Designing an antibody Fv against a helix-turn-helix regulator

How does an antibody grip a surface where oily leucines lie among aspartates and glutamates? Nonpolar side chains favour burial, while charged and polar groups need new partners when they lose their water. This site on a helix-turn-helix transcriptional regulator from Cyanobacteriota poses both problems at once.

Target sequence: MEMIEKINYENRAKIFTALSDPTRLRLVDLLLSTDEISCSEIAEQLDISLSLSCHHLKVLTEAGLAKNYKKGQTRYYSLDRTILNSTLESLNSLIR

Starting design: VH: QVQLQQSGPRLVRPSQTLSLTCAISGDSITNTGGFWSWIRQSPSRGLEWLGRTHFLLFQSNDYAVSVKSRITVNPDTSRNQFTLQLNSVTPEDTALYYCARLPFGRGRSYSAYFDYWGQGTLVTVSS VL: QSALTQPASVSGSPGQSITISCTGTSSDFRSIKYVNWYQQHPDKAPKVLLYENSKRASGVSSRFSGSKSGNTASLTISGLQAEDQADYHCSSDIRFDSLVFGGGTKLTVL

Predicted starting complex, target first:
């Protein structure tokens, strides 16, 4: 059994800071409901500007919650479900 | 095989609350990852999406702007069903009501289509 | 009034091709990206024909095809048959938390 390392409060704080915005929570829901989506499609779906969409994606990406890659000339984004799930399950284990 | 079975009264008087239930079999309201939706149809407006309940980061609901002030969609996970409540109905709410599932998007698309539909319930609002 | 505009009716003869349009309306919303098409026979629930503008759902005949150019999607039915007489609806996810249907098109096969 691997010992649970001490909780890295700095890394967790980045994740919760990234989630502490209503628009970013809606963005996470959008990413949870699809495999991948472009920044411009996110902007249309959330009814926000392209620059604001890219800003929110940057915040999620820097927190490790979102990934991106290029297919042709378009950059697609997806949620890192493993990081999100492990963060939430770690909290549930501590609270229980 | 997913099946959606609707129930509820077919006649409602103006100003009352329209209430319909959609029971799910062959799937769990929480386990498949989809949007559980209500759609209605009338000759004058065609198909009209009313709202949905879903389980993503949180259990949440989304409602069409046209009915947002009057609508509630409630999941009941223990009975594996979800309800539509539409308050303060008028004759313009007379329609054929459907429940339907919209699964989460696949591939590079965030869009999906309604793959399973209830049998439909014709609700008449009249005095 | 729907944010997606369809012609109210179209007609064609057996063996012909017909096209039904679905256009995003007004300057108040962004261009549509993905359109789905449903066929509805009398007294039945809608059944998906096409999704993501042009992809056929399982079991749908290749006589049904779709395209999108700008803010207008098209459903084309080639080799028209009597059984194609039905209502046809387009839909789009305009926003994450908002979905719209077109007004519907009644196809009559003469």
């Amino acid at each position: 059994m691997e010992m649970i390392e001490k909780i890295n409060y700095e890394n967790r704080a980045k994740i919760f800071t990234a989630l502490s915005d209503p628009t970013r929570l809606r963005l996470v829901d959008l990413l949870l409901s699809t495999d991948e989506i472009s920044c411009s499609e996110i902007a249309e779906q959330l009814d926000i500007s392209l620059s604001l969409s890219c800003h929110h994606l940057k915040v999620l990406t820097e927190a490790g919650l979102a990934k991106n890659y290029k297919k042709g000339q378009t950059r697609y984004y997806s949620l890192d479900r493993t990081i999100l799930n492990s963060t939430l399950e770690s909290l549930n284990s501590l609270i229980r | 095989q997913v099946q959606l079975q609707q129930s509820g009264p077919r006649l409602v008087r103006p100003s009352q609350t329209l209430s319909l239930t959609c029971a799910i079999s062959g799937d769990s309201i929480t386990n498949t990852g989809g949007f559980w939706s209500w759609i209605r149809q009338s000759p004058s407006r065609g198909l009209e999406w009313l709202g949905r309940t879903h389980f993503l980061l949180f259990q949440s609901n989304d409602y069409a702007v046209s009915v947002k002030s009057r609508i509630t969609v409630n999941p009941d996970t223990s009975r594996n069903q979800f309800t539509l409540q539409l308050n303060s109905v008028t004759p313009e709410d007379t329609a054929l009501y459907y429940c339907a599932r919209l699964p989460f998007g696949r591939g590079r698309s965030y869009s999906a289509y309604f793959d399973y539909w209830g049998q439909g319930t014709l609700v008449t609002v009249s005095s | 009034q729907s944010a997606l505009t369809q012609p109210a009716s179209v007609s064609g003869s057996p063996g012909q091709s017909i096209t039904i349009s679905c256009t995003g309306t007004s300057s108040d919303f962004r261009s549509i990206k993905y359109v789905n098409w449903y066929q509805q026979h009398p007294d039945k629930a809608p059944k998906v024909l096409l999704y993501e503008n042009s992809k056929r759902a399982s079991g749908v005949s290749s006589r049904f095809s779709g395209s999108k150019s700008g803010n207008t999607a098209s459903l084309t039915i080639s080799g028209l048959q009597a059984e194609d007489q039905a209502d046809y609806h387009c839909s789009s996810d305009i926003r994450f938390d908002s979905l719209v249907f077109g007004g519907g098109t009644k196809l009559t096969v003469l």

Every structure here, like every gain or loss in binding, is computed rather than measured. Residues are numbered sequentially along each chain. Each design is made from, and compared with, the current lead, initially the starting design.

1. Light-chain F96 rests on target D29, L30 and Q45, with backbone hydrogen bonds to Q45, and light-chain D97 forms a salt bridge with target R26. What does F96→H/D97→I do to complex formation? Prediction: It is strongly disfavoured. No reliable binding arrangement emerges. A more polar ring or the missing negative charge could be responsible.

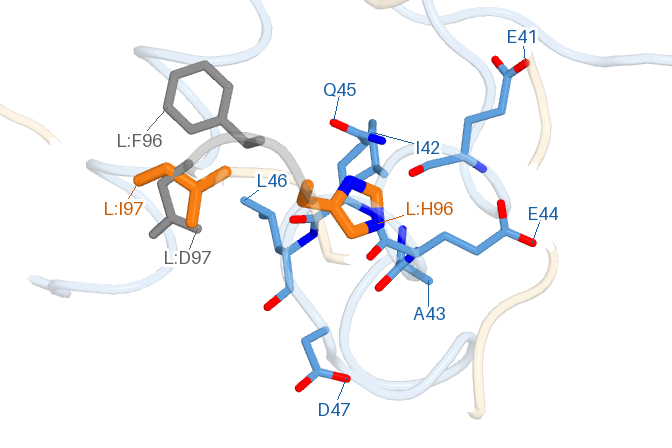
Light-chain F96→H/D97→I overlaid on the earlier pose, with old side chains gray, new ones orange and target residues, including E44, Q45 and D47, blue. Here and below, any dashes link polar atoms that lie close in one sampled model; the text counts only contacts that most of the models share.

2. Light-chain R30 and R95 both form salt bridges with target D47, and contact target E44 and Q45 respectively. How does R30→K/R95→Y affect the favourability of binding? Prediction: It falls steeply. The antibody's placement becomes uncertain. Lysine keeps a positive charge but tyrosine does not, which may suit this acidic patch poorly.

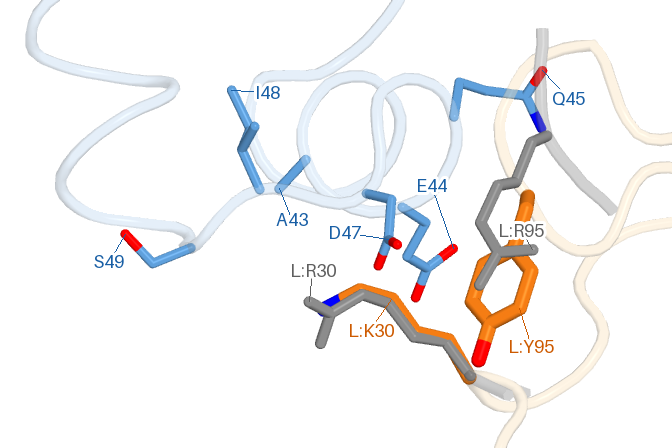
Light-chain R30→K/R95→Y overlaid on the earlier pose, near target E44, Q45 and D47.

3. Heavy-chain G105 shares a backbone hydrogen bond with target S33, and light-chain D93 grazes target Q45. Does G105→L/D93→E push affinity up or down? Prediction: Up, making this the current lead. The new leucine only brushes target D35, and the glutamate still grazes Q45. However, heavy-chain S109 and G107 now bond backbone to backbone with target S33 and D35, while heavy-chain R108 settles against target T34, away from the like charge of target K71. A better-seated loop may explain the gain, though neither substitution is tested alone.

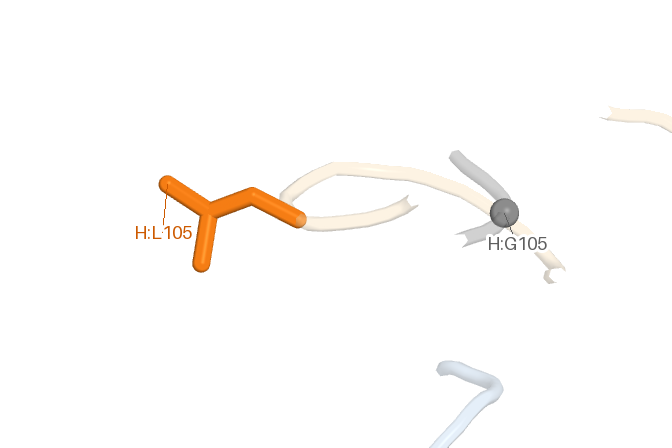
Heavy-chain G105→L, with the old binder overlaid on the new pose.

4. Heavy-chain Y110 lies against target L30, I37 and Q45, while light-chain L99 has no lasting target contact. Would binding suffer with Y110→F/L99→G? Prediction: Yes, severely. The complex has no dependable geometry. The tyrosine hydroxyl may matter, or glycine may loosen the light-chain loop.

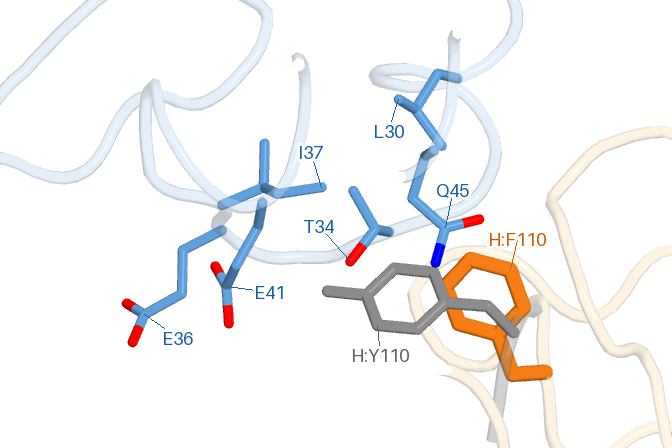
Heavy-chain Y110→F beside target L30, I37, E41 and Q45.

5. Heavy-chain H54 only just reaches target D29. What follows for complex formation from H54→L? Prediction: It is heavily disfavoured. No convincing placement is found. So faint a contact does not explain this, although histidine might help shape its loop.

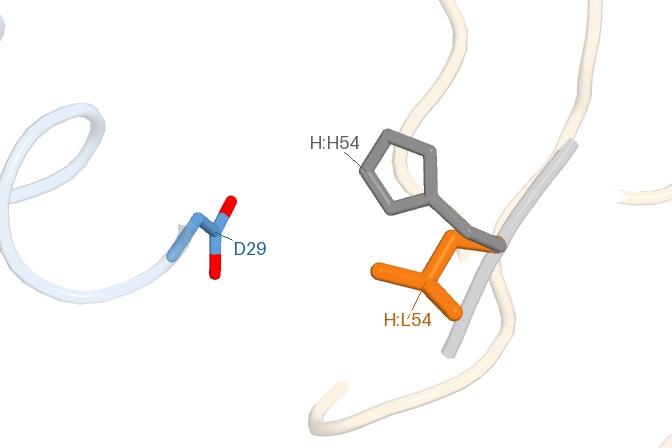
Heavy-chain H54→L overlaid on the earlier pose, near target D29.

6. Light-chain F96 covers target D29, L30 and Q45. How does the favourability of binding respond to F96→I alone? Prediction: It drops sharply. The binding mode becomes unclear. Isoleucine is also hydrophobic, so the size and flat shape of phenylalanine probably matter.

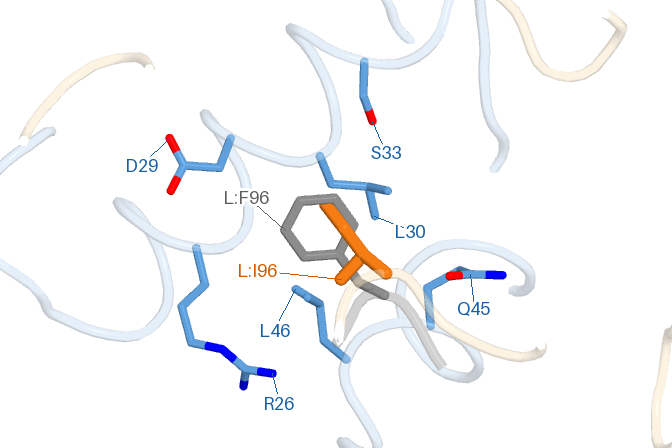
Light-chain F96→I beside target D29, L30 and Q45.

7. Heavy-chain Y110 spans target L30, I37 and Q45. Which way does Y110→L move affinity? Prediction: Down. Leucine keeps I37 and Q45 but loses L30, and the loop's backbone-to-backbone bonds with target S33 and D35 disappear. A new salt bridge joins heavy-chain R106 to target D35, but apparently cannot make up for the smaller side chain's poorer fit.

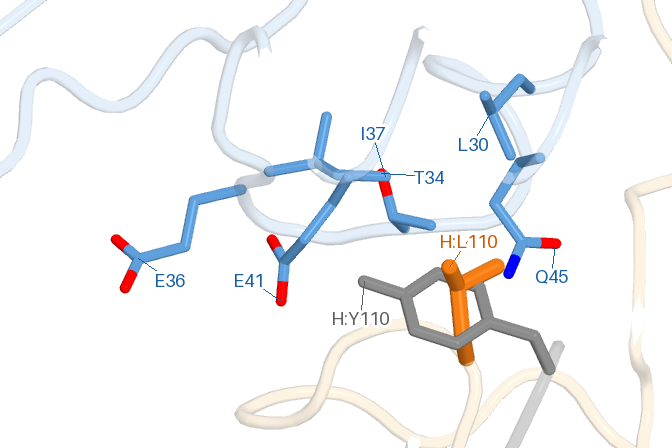
Heavy-chain Y110→L among target L30, I37 and Q45.

8. Heavy-chain Y110 occupies that same patch, and light-chain I94 skims target E44 and Q45. Would Y110→R/I94→L harm binding? Prediction: Yes, binding would weaken. Arginine contacts target L30 and hydrogen-bonds to S33 and Q45 but loses I37, while leucine skims only Q45. The same loop backbone bonds are lost. A flexible, charged side chain may be a poor replacement for the ring, though the light-chain substitution could contribute.

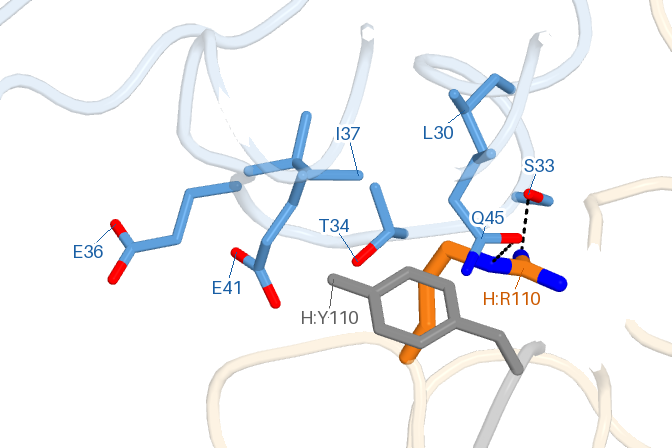
Heavy-chain Y110→R with target L30, S33, I37 and Q45.

9. Heavy-chain S109 nestles against target S33, hydrogen-bonding through both backbone and side chain. What does S109→G mean for complex formation? Prediction: It is disfavoured. Glycine keeps no stable contact, and heavy-chain G107, R108 and Y110 also give up interactions. Serine probably both binds the target and steadies the loop.

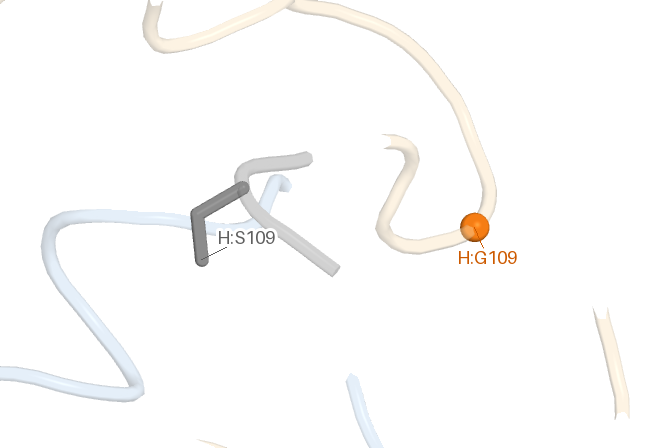
Heavy-chain S109→G, with the old binder overlaid on the new pose.

10. Heavy-chain F35 makes glancing contact with target S33. How is the favourability of binding affected by F35→A? Prediction: It goes far down. The antibody cannot be placed with confidence. The direct contact seems too slight to account for this, so the ring may support neighbouring loops.

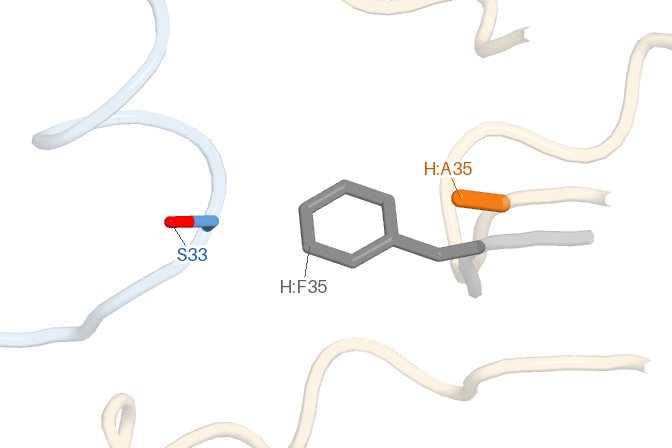
Heavy-chain F35→A near target S33.

11. Light-chain Y34 lightly touches target E41. Does Y34→S raise or lower affinity? Prediction: It lowers it greatly. Serine has no persistent target contact, and the heavy-chain loop loses its backbone pairing with target S33 and D35. The tyrosine's bulk may help hold that loop in position.

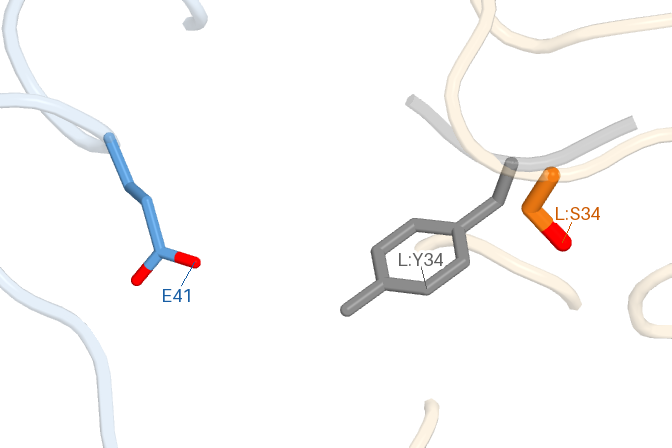
Light-chain Y34→S near target E41.

12. Heavy-chain F104 and S109 both lean on target S33, the serine also hydrogen-bonding to it. If F104→Y/S109→L were made, would binding suffer? Prediction: Yes, it would. Tyrosine adds a hydrogen bond to the backbone of target L32, and leucine meets target L30 and Q45, but the serine's bonds vanish and heavy-chain Y110 leaves L30. As in design 9, losing serine is a plausible cause, though the new tyrosine's effect cannot be separated.

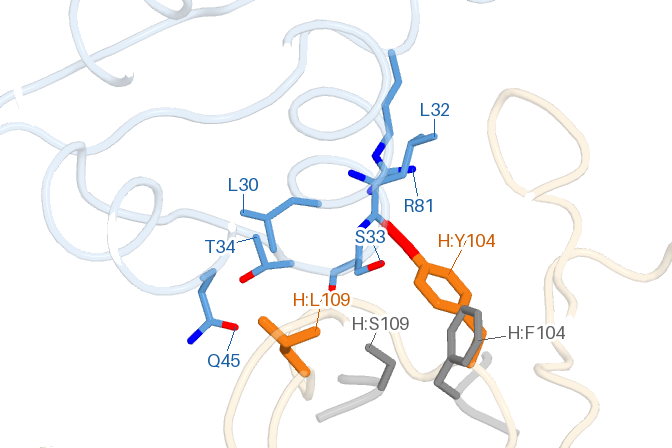
Heavy-chain F104→Y/S109→L near target L30, L32, S33 and Q45, with the old binder overlaid on the new pose.

13. Heavy-chain G34 has no regular contact with the target. How does complex formation fare with G34→A? Prediction: It is favoured, and this becomes the current lead. Alanine has no regular contact either, so the interface offers no explanation. Its methyl group may restrict the backbone to a useful shape.

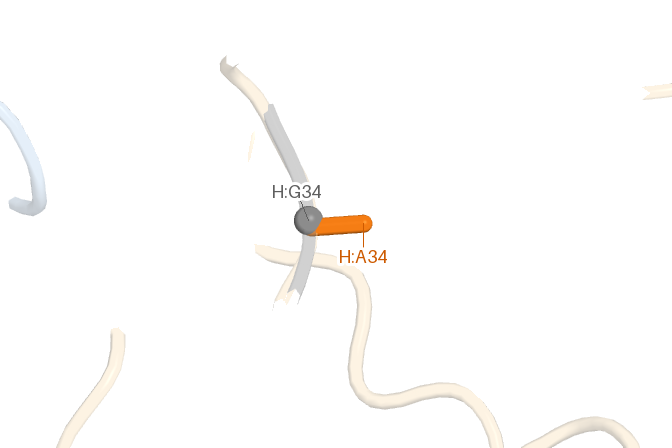
A close view of heavy-chain G34→A.

14. Heavy-chain S60 brushes target D29, and light-chain R30 now hydrogen-bonds to the backbone of target I48. What happens to the favourability of binding with S60→K/R30→L? Prediction: It declines sharply. No trustworthy complex emerges. Leucine cannot supply arginine's side-chain hydrogen bond, and lysine may crowd its surroundings, so either could be at fault.

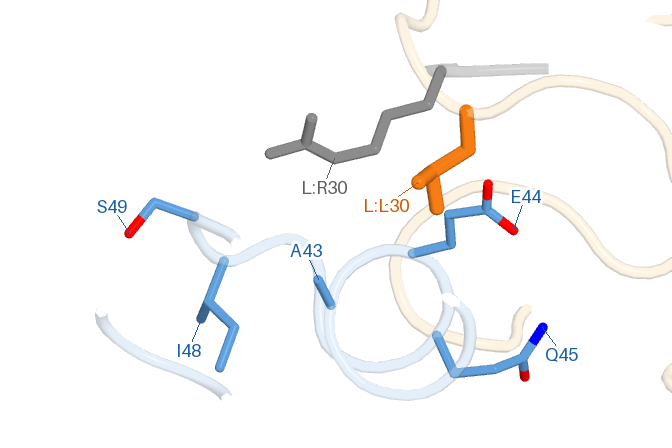
Light-chain R30→L overlaid on the earlier pose, near target E44, Q45 and I48.

15. Light-chain E93 sits at the fringe of target Q45. Does E93→N send affinity up or down? Prediction: Up, and this takes over as the current lead. Asparagine makes no sustained target contact, but heavy-chain Y110 gains contact with target E41. Removing a negative charge near an acidic surface may help. Heavy-chain G107 and R108 lose their interactions with target D35 and T34, suggesting that these are dispensable.

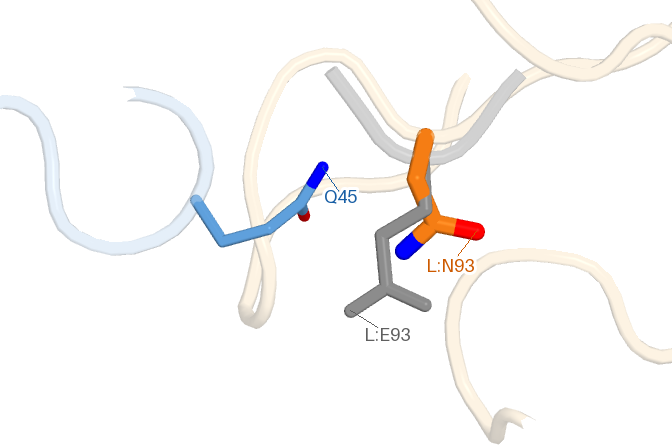
Light-chain E93→N near target Q45.

16. Heavy-chain Y110 contacts target L30, I37 and Q45 and hydrogen-bonds to E41, while light-chain F96 sits against target D29, L30, S33 and Q45. Would Y110→R/F96→Y impair binding? Prediction: Yes, badly. Arginine forms a salt bridge with E41 but gives up the ring's packing. The new tyrosine loses S33 and the backbone pairing with Q45, and light-chain Y34 loses a hydrogen bond to target E41. A charge pair apparently cannot repay these combined losses.

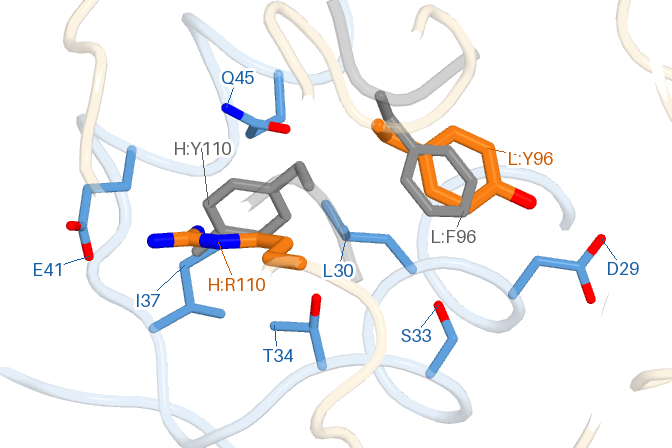
Heavy-chain Y110→R and light-chain F96→Y with target D29, L30, I37, E41 and Q45.

The best overall is design 15, predicted to bind far better than the start. It carries heavy-chain G34→A/G105→L and light-chain D93→N, reached by way of glutamate.

Final design: VH: QVQLQQSGPRLVRPSQTLSLTCAISGDSITNTGAFWSWIRQSPSRGLEWLGRTHFLLFQSNDYAVSVKSRITVNPDTSRNQFTLQLNSVTPEDTALYYCARLPFLRGRSYSAYFDYWGQGTLVTVSS VL: QSALTQPASVSGSPGQSITISCTGTSSDFRSIKYVNWYQQHPDKAPKVLLYENSKRASGVSSRFSGSKSGNTASLTISGLQAEDQADYHCSSNIRFDSLVFGGGTKLTVL

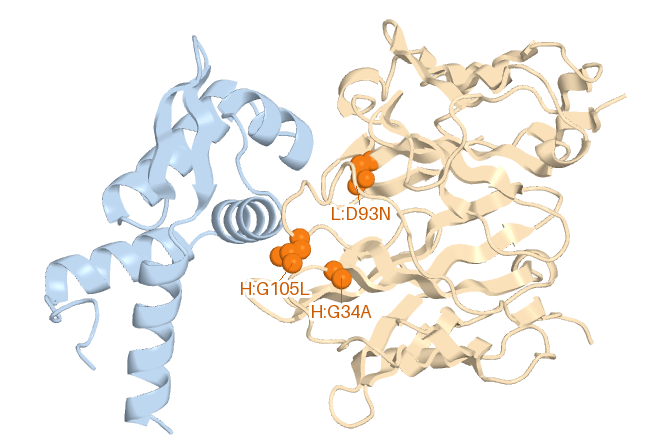
The final complex, with the target pale blue, the binder pale orange and side chains that differ from the start as orange spheres.

What does this target want from a binder? The predictions favour aromatic rings against target L30 and Q45: phenylalanine at light-chain 96, and tyrosine at heavy-chain 110, which also reaches target I37 and E41. They favour a small hydrogen-bonding serine at heavy-chain 109, facing target S33. Heavy-chain L56, L57, F58 and F104 add nonpolar contact along the target helix from L25 to S33, though none is tested alone.

Around this core, the modelled interface pairs light-chain R30, K33 and D97 with the opposite charges of target D47, E44 and R26. Light-chain R95 lies against target D47, and light-chain Y34 hydrogen-bonds to target E41.

The predicted gains come from positions with little direct contact in the final complex, favouring alanine at heavy-chain 34 and neutral asparagine at light-chain 93. The predictions argue against trading the central rings for aliphatic or charged side chains, and against treating heavy-chain F35, heavy-chain H54 or light-chain Y34 as expendable because their contacts look slight.